# Designing a minibinder against a bacterial Roadblock/LAMTOR2 domain-containing protein

Target sequence: MLKHLLISNDGLMIASALPTGVDEDRVGAMSAALLSLGDRAGRELARGSIDRIMIQGEKGYVIMTSSGDEAVLTIMAKPNAKLGLIFLDIKRASEALAKLI

Starting binder sequence: SPRRAYIIIIIVIDEDNGTMEVVYKLAADDENDPAARRRRLRVRKDDGSVVTLRPGESTRVKLPLSEGIEAAVDRISLEVEQ

Predicted structure:
Amino acid sequence: MLKHLLISNDGLMIASALPTGVDEDRVGAMSAALLSLGDRAGRELARGSIDRIMIQGEKGYVIMTSSGDEAVLTIMAKPNAKLGLIFLDIKRASEALAKLI
Amino acid sequence: SPRRAYIIIIIVIDEDNGTMEVVYKLAADDENDPAARRRRLRVRKDDGSVVTLRPGESTRVKLPLSEGIEAAVDRISLEVEQ
Repeated sequence: MLKHLLISNDGLMIASALPTGVDEDRVGAMSAALLSLGDRAGRELARGSIDRIMIQGEKGYVIMTSSGDEAVLTIMAKPNAKLGLIFLDIKRASEALAKLI
Repeated sequence: SPRRAYIIIIIVIDEDNGTMEVVYKLAADDENDPAARRRRLRVRKDDGSVVTLRPGESTRVKLPLSEGIEAAVDRISLEVEQ
């Protein structure tokens, strides 16, 4: 059941921005789960607290970060993205999220 | 323990058009939890209007990529309704 599609006119336009069969609930849940596992893996492997998780696929990147336990930020970009600029931008956004919460 | 309410922000970057599609959602582990139901996320839309999201609700904004991802955060606020 896709509640967000029924509640908002943006539901159809949101679906057009995400891959077919993927909605924001699923993206949010997958991101949160990966970040949780990544945080544990980072601590277990002596790398400290993680900054982000990146998935690199043939059609681009999914970059995930969190701000505390109250916000999840997921960035989707094409393969030709300038990752250094995106990482800097994400850092600034994450800092802004921390002040918000 | 489960989060009561949290913010989901999804940004799809379109470098070819110089834009980003931003989806905001206010989520909760249990949408029937009274504490979660009092949470609100205010979002300033690209036309200047403000939408207030309850848990389970979402909205979308298209922004110039030149404004940066931080701009997507600068247009929201998190509130608790009495």

All structures and binding effects described here are computed predictions, and none has been tested by experiment.

## Step 1: I10T/S58K

In the starting binder, the current lead, I10 on the first strand rests against target E24 and V27, and S58 hydrogen-bonds to target E24. Judged against this lead, I10T/S58K is predicted to confer diminished binding.

K58 forms salt bridges with target E24 and D25, but T10 only grazes target V27 and T74. Exposed ion pairs may repay too little for the lost nonpolar packing, although the two edits cannot be judged separately.

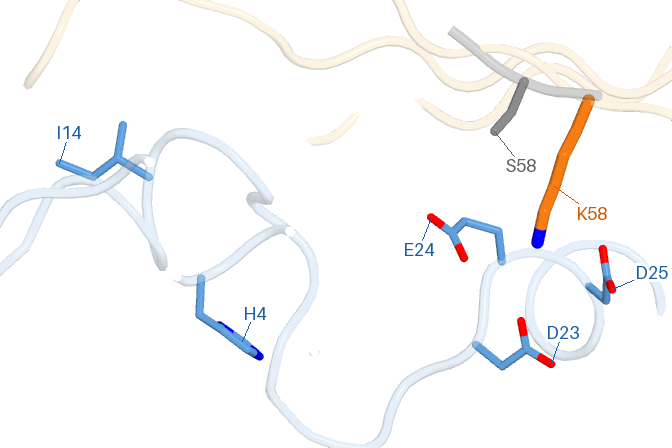
S58K near target E24 and D25, with the old side chain in gray, the new one in orange and target residues in blue. In every panel, a dashed line is a polar contact in that particular model; only those that persist from model to model count as bonds in the text.

## Step 2: I11L/I69N

Binder I11 touches target L73 and I75, and its backbone pairs with target T74 and M76. Binder I69, in the second helix, touches target I75, D89 and A93. In comparison to the current lead, the binder carrying I11L/I69N shows a large predicted loss of affinity.

The complex cannot be modeled reliably, so the new contacts are unknown. Both original side chains meet target I75, and reshaping one while making the other polar may undo a shared hydrophobic patch.

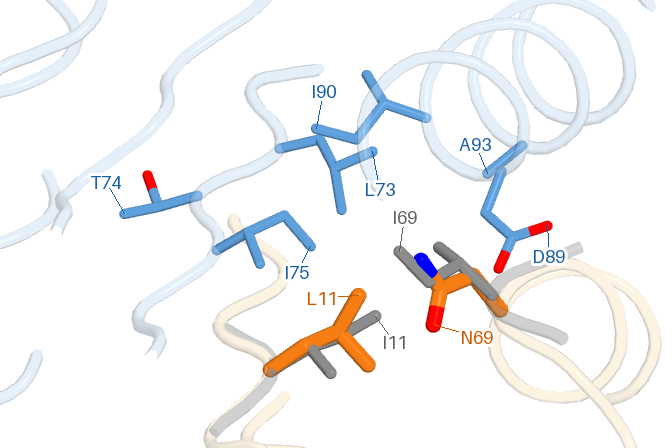
I11L and I69N among target L73, I75, D89 and A93.

## Step 3: R3E/I69T

Binder R3 has no lasting target contact, while I69 spans target strand residue I75 and the helix bearing D89 and A93. With R3E/I69T included, the binder is expected to underperform the current lead.

E3 also stays clear of the target. T69 adds hydrogen bonding to target D89 but gives up I75 and A93, and binder I13 loses touch with target A77. Position 69 is the likelier cause, with polar bonds apparently a poor substitute for hydrophobic bulk.

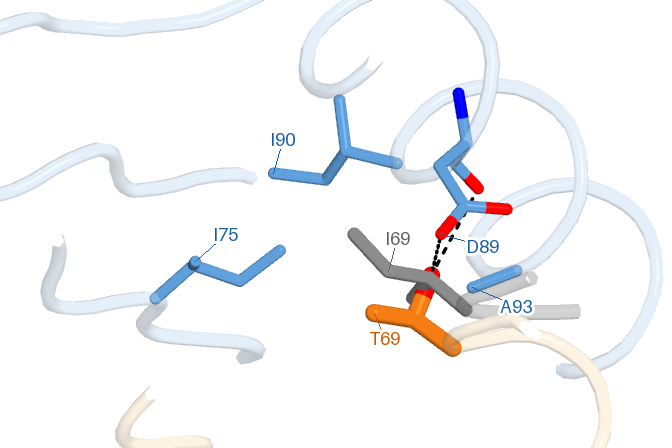
I69T beside target I75, D89 and A93.

## Step 4: Y6F/S77E

Binder Y6 lies against target E70, and S77 brushes target L100. Given Y6F/S77E, predicted binding stays about level, and the lead is unchanged.

F6 keeps its contact and adds a backbone hydrogen bond to target E70, binder A5 reaches target A71, and E77 makes no stable contact. Neither removed hydroxyl appears to matter much.

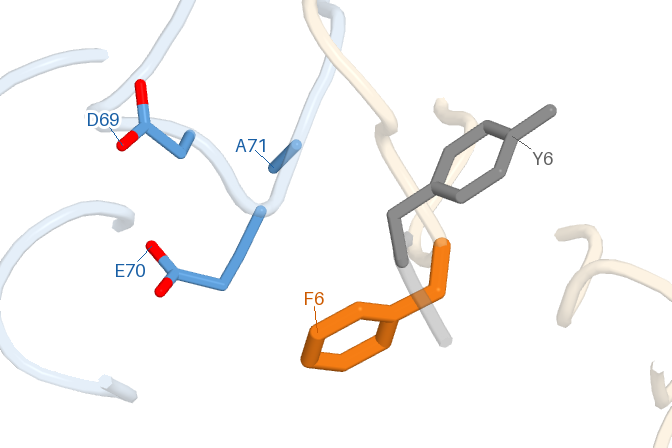
Y6F beside target D69, E70 and A71.

## Step 5: I13L/R60T

Binder I13 sits among target I75, A77 and I86, with its backbone bonded to target M76. Binder R60 touches target M13 and I14. Adding I13L/R60T should make binding tighter, and this design becomes the current lead.

L13 keeps the same partners, while T60 retains only target I14. At the start of the paired strand, binder A5 meets target A71 and Y6 gains a backbone bond to target E70, but both also appeared in step 4 without benefit. Leucine may fit its site better, or losing a long, charged arginine may help; the contacts do not decide between them.

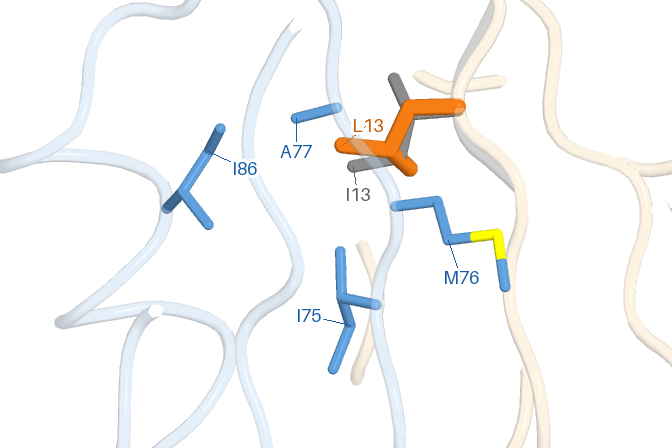
I13L among target I75, M76, A77 and I86.

## Step 6: I10M/I69V

Binder I10 contacts target E24 and V27, and I69 now contacts target I75 and D89. Judged against the current lead, I10M/I69V confers greatly diminished binding in the prediction.

Both new residues keep those partners, so the contacts do not explain the loss. Methionine lacks the β-branching that favors a strand, and valine is a carbon smaller than isoleucine. Either could loosen the fit.

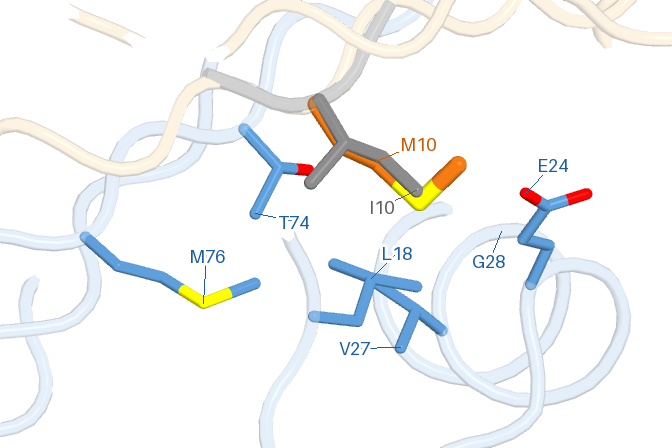
I10M near target E24, V27, T74 and M76.

## Step 7: D16S/E70R

Binder D16 forms a salt bridge with target K78. Binder E70 rests against target R92 and A93 and bonds through its backbone to target D89. In comparison to the current lead, the binder carrying D16S/E70R shows a computed loss of affinity.

S16 loses the salt bridge, R70 touches only target A96, and binder I69 slips off target I75. The edits remove negative charge near target K78 and R92, which plausibly weakens attraction at both places.

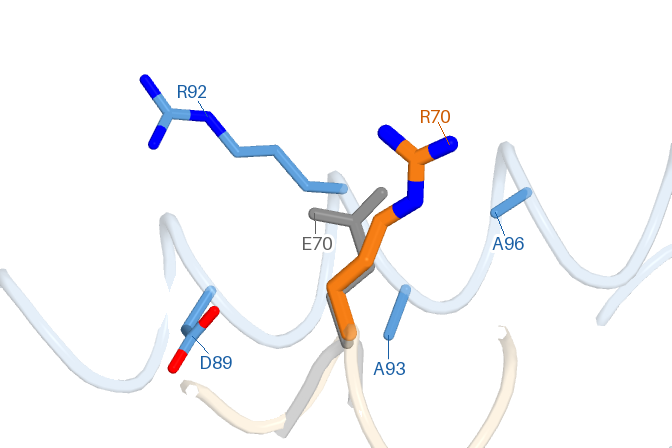
E70R near target D89, R92, A93 and A96.

## Step 8: E15L/E70D

Binder E15 lies along target K78 and hydrogen-bonds to its backbone, while binder E70 engages target D89, R92 and A93. As long as E15L/E70D is included, the binder is predicted to fall far short of the current lead.

L15 moves to target N80 and A81, and binder D14 loses its salt bridge to target K78. D70 keeps target R92 and A93 but not the backbone bond to D89, and the contacts that binder A5 and Y6 gained in step 5 disappear. Leucine cannot accept the hydrogen bond glutamate did, and aspartate is shorter and less suited to a helix, so both edits may contribute.

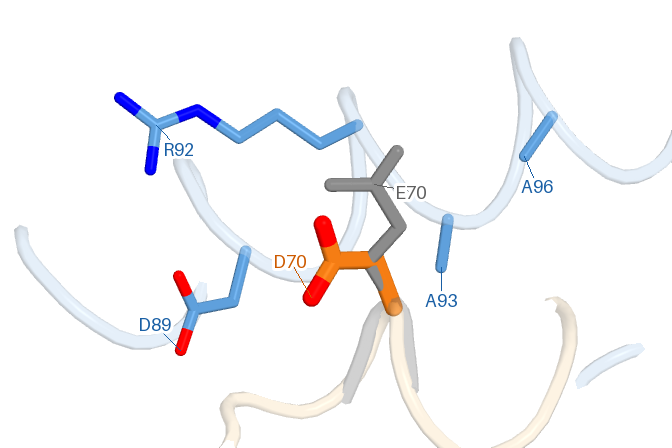
E70D near target D89, R92 and A93.

## Step 9: L13Y/E15Y

Binder L13 occupies the site formed by target I75, A77 and I86, and E15 holds target K78. Given L13Y/E15Y, predicted binding drops sharply.

Y13 keeps the same neighbors and Y15 touches target A81, but the binder shifts on the target. The salt bridge from binder D14 to target K78 breaks, and binder A5 and Y6 again lose their added contacts. The aromatic rings may be too bulky here, and losing the glutamate may cost something too.

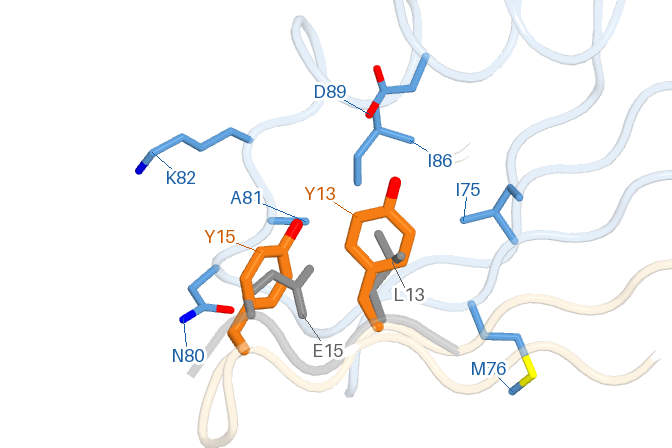
L13Y and E15Y near target I75, N80, A81 and I86.

## Step 10: I9N/S58R

Binder I9 pairs its backbone with target V72 and T74 and sets its side chain against target L73 and L97. Binder S58 hydrogen-bonds to target E24. Adding I9N/S58R should make binding much weaker than that of the current lead.

No dependable binding arrangement emerges. Asparagine is a poor strand former and would place an amide between target leucines, making I9N the stronger suspect. Still, S58R is not cleared, since lysine at that position also accompanied a loss.

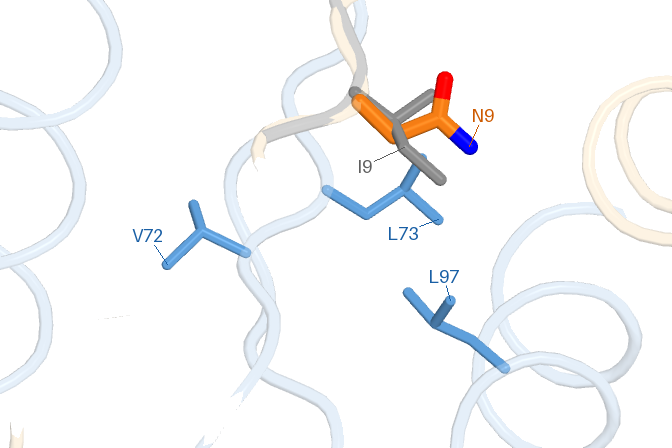
I9N beside target V72, L73 and L97.

## Step 11: P2G/I69V

Binder P2 makes no persistent contact, while I69 touches target I75 and D89. Judged against the current lead, P2G/I69V is expected to confer diminished binding.

G2 remains free of the target, and V69 keeps target D89 but loses I75. Valine has now accompanied two losses, which suggests it underfills this site even though it retained I75 in step 6. The larger drop in that step hints that I10M carried a cost of its own.

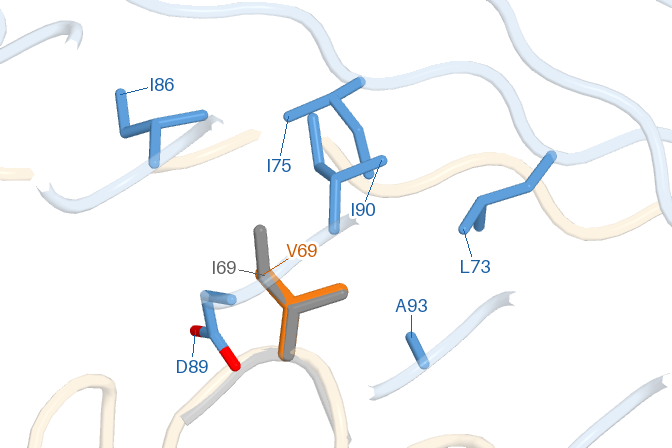
I69V near target I75, I86, D89 and A93.

## Step 12: V61L/D74E

Binder V61 has no regular target partner, and D74, in the second helix, only skims target A96. In comparison to the current lead, the binder carrying V61L/D74E shows a predicted gain in affinity, and it becomes the new lead.

L61 stays off the target, while the longer E74 settles against target A96. Binder I7 reaches target I101 and binder R39 forms a salt bridge with target E70. In exchange, binder V73 leaves target A96, binder I76 leaves target L100, and binder E70 comes near the like-charged target D89. The reach and helix preference of glutamate may explain the gain, though L61 could help through the binder's own fold.

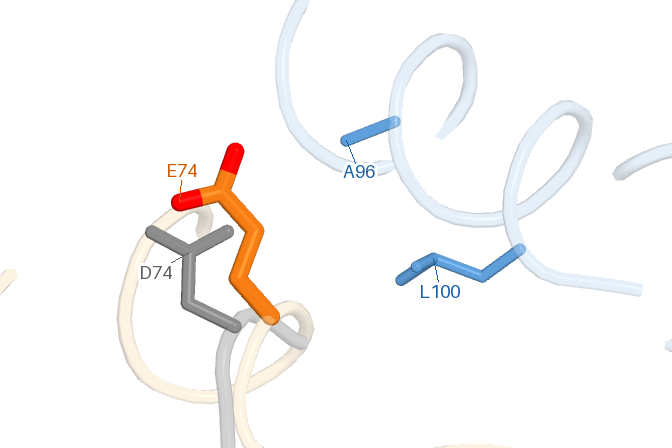
D74E near target A96 and L100.

## Step 13: P2L/D46E

Binder P2 now glances off target S36, and D46 has no consistent contact. With P2L/D46E included, the binder is expected to track the current lead closely, and the edits are not kept.

L2 reaches target A32, L35 and D69, and binder I8 meets target V72, but the R39 salt bridge to target E70 is lost. E46 remains unengaged. The changes may cancel, or contacts from a flexible chain end may be worth little.

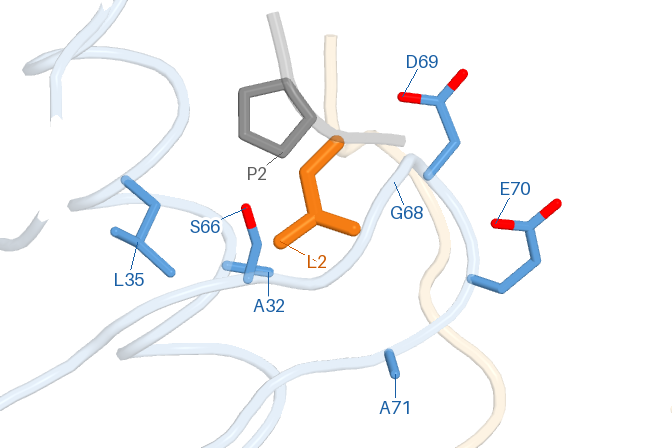
P2L near target A32, L35 and D69.

## Step 14: E21N/P55V

Binder E21 touches target A17, and P55 sits in a loop without a target partner. Given E21N/P55V, computed binding stays essentially level, so the current lead stands.

N21 keeps target A17, where charge seems unnecessary, and V55 makes no lasting contact. Binder A5 loses its contacts and Y6 its backbone bond at no evident cost, so these probably do not explain the earlier drops either.

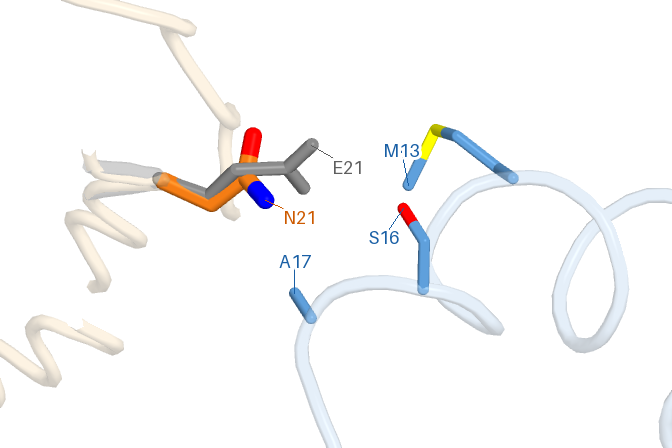
E21N near target M13, S16 and A17.

## Step 15: I7Y/I69M

Binder I7 pairs its backbone with target E70 and V72 and touches target A71 and I101. Binder I69 meets target I75 and D89. Adding I7Y/I69M should make binding weaker than in the current lead.

Y7 preserves the pairing but trades target I101 for E70, and binder I9 loses target L97. M69 keeps its partners and adds target I90, while binder R3 gains a salt bridge to target D39. Tyrosine may disturb the packing against the target's last helix, and flexible methionine may fit less snugly than isoleucine despite its reach.

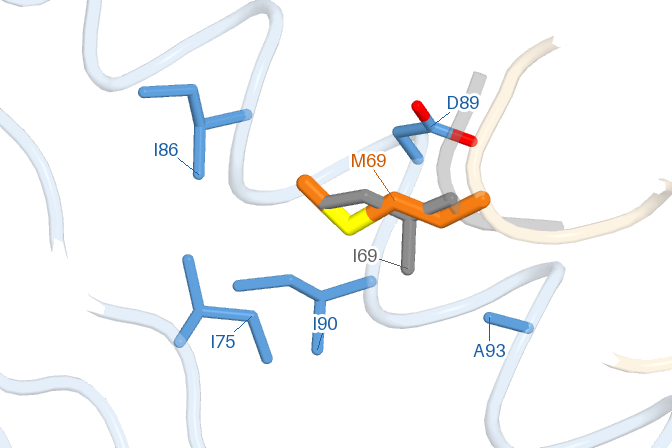
I69M among target I75, D89, I90 and A93.

## Step 16: L13I/E70D

Binder L13 contacts target I75, A77 and I86, and binder E70 engages target D89, R92 and A93. Judged against the current lead, L13I/E70D is predicted to confer greatly diminished binding.

I13, the starting residue, keeps the same partners. D70 again loses the backbone bond to target D89, as in step 8. Two large losses with different companion edits implicate the shorter aspartate, although reverting position 13 may add to this one.

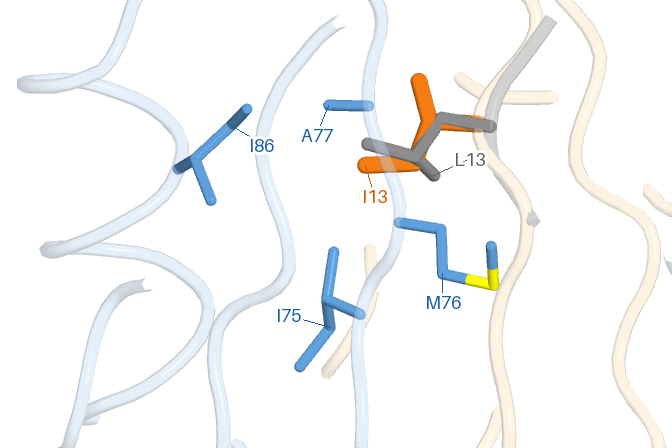
L13I among target I75, M76, A77 and I86.

## The final design

The best design is the lead from step 12. It carries I13L/R60T/V61L/D74E, has a confidently modeled interface, and is predicted to bind far better than the starting binder.

Final binder sequence: SPRRAYIIIIIVLDEDNGTMEVVYKLAADDENDPAARRRRLRVRKDDGSVVTLRPGESTTLKLPLSEGIEAAVERISLEVEQ

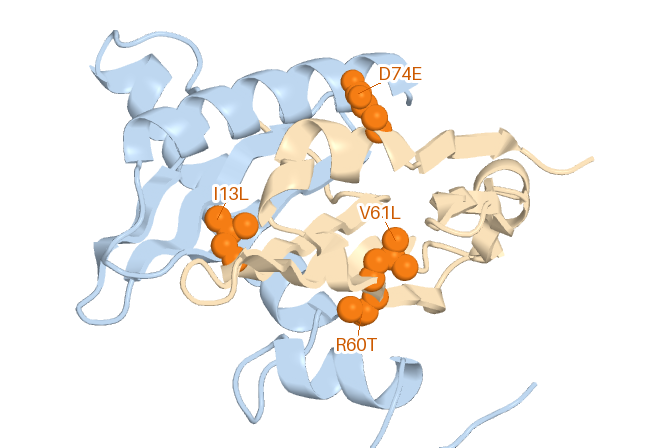
The whole final complex, with the target in pale blue, the binder in pale orange and the side chains that differ from the start as orange spheres.

## What this target wants from a binder

The predictions favor a binder strand, positions 7 to 13, whose backbone pairs with target E70 through M76 and whose side chains are aliphatic. Isoleucines at 7, 9 and 11 face target A71, L73, L97 and I101, leucine at 13 meets target I75, A77 and I86, and isoleucine at 10 covers target E24 and V27. Just beyond, acidic binder residues 14 to 16 hold target K78.

In the binder's second helix, the predictions favor isoleucine at 69 against target I75, glutamate at 70 beside target R92, and glutamate at 74 against target A96. Designs with smaller, polar or more flexible residues at 69, or with aspartate or arginine at 70, all fare worse.

Polar or aromatic replacements for the strand's aliphatic residues are best avoided, as is trading that packing for exposed salt bridges. Peripheral binder positions such as 6, 21, 46, 55 and 77 appear tolerant. Because every edit was tested in a pair, these preferences are inferences, best supported at positions 69 and 70, where losses recur with different partners.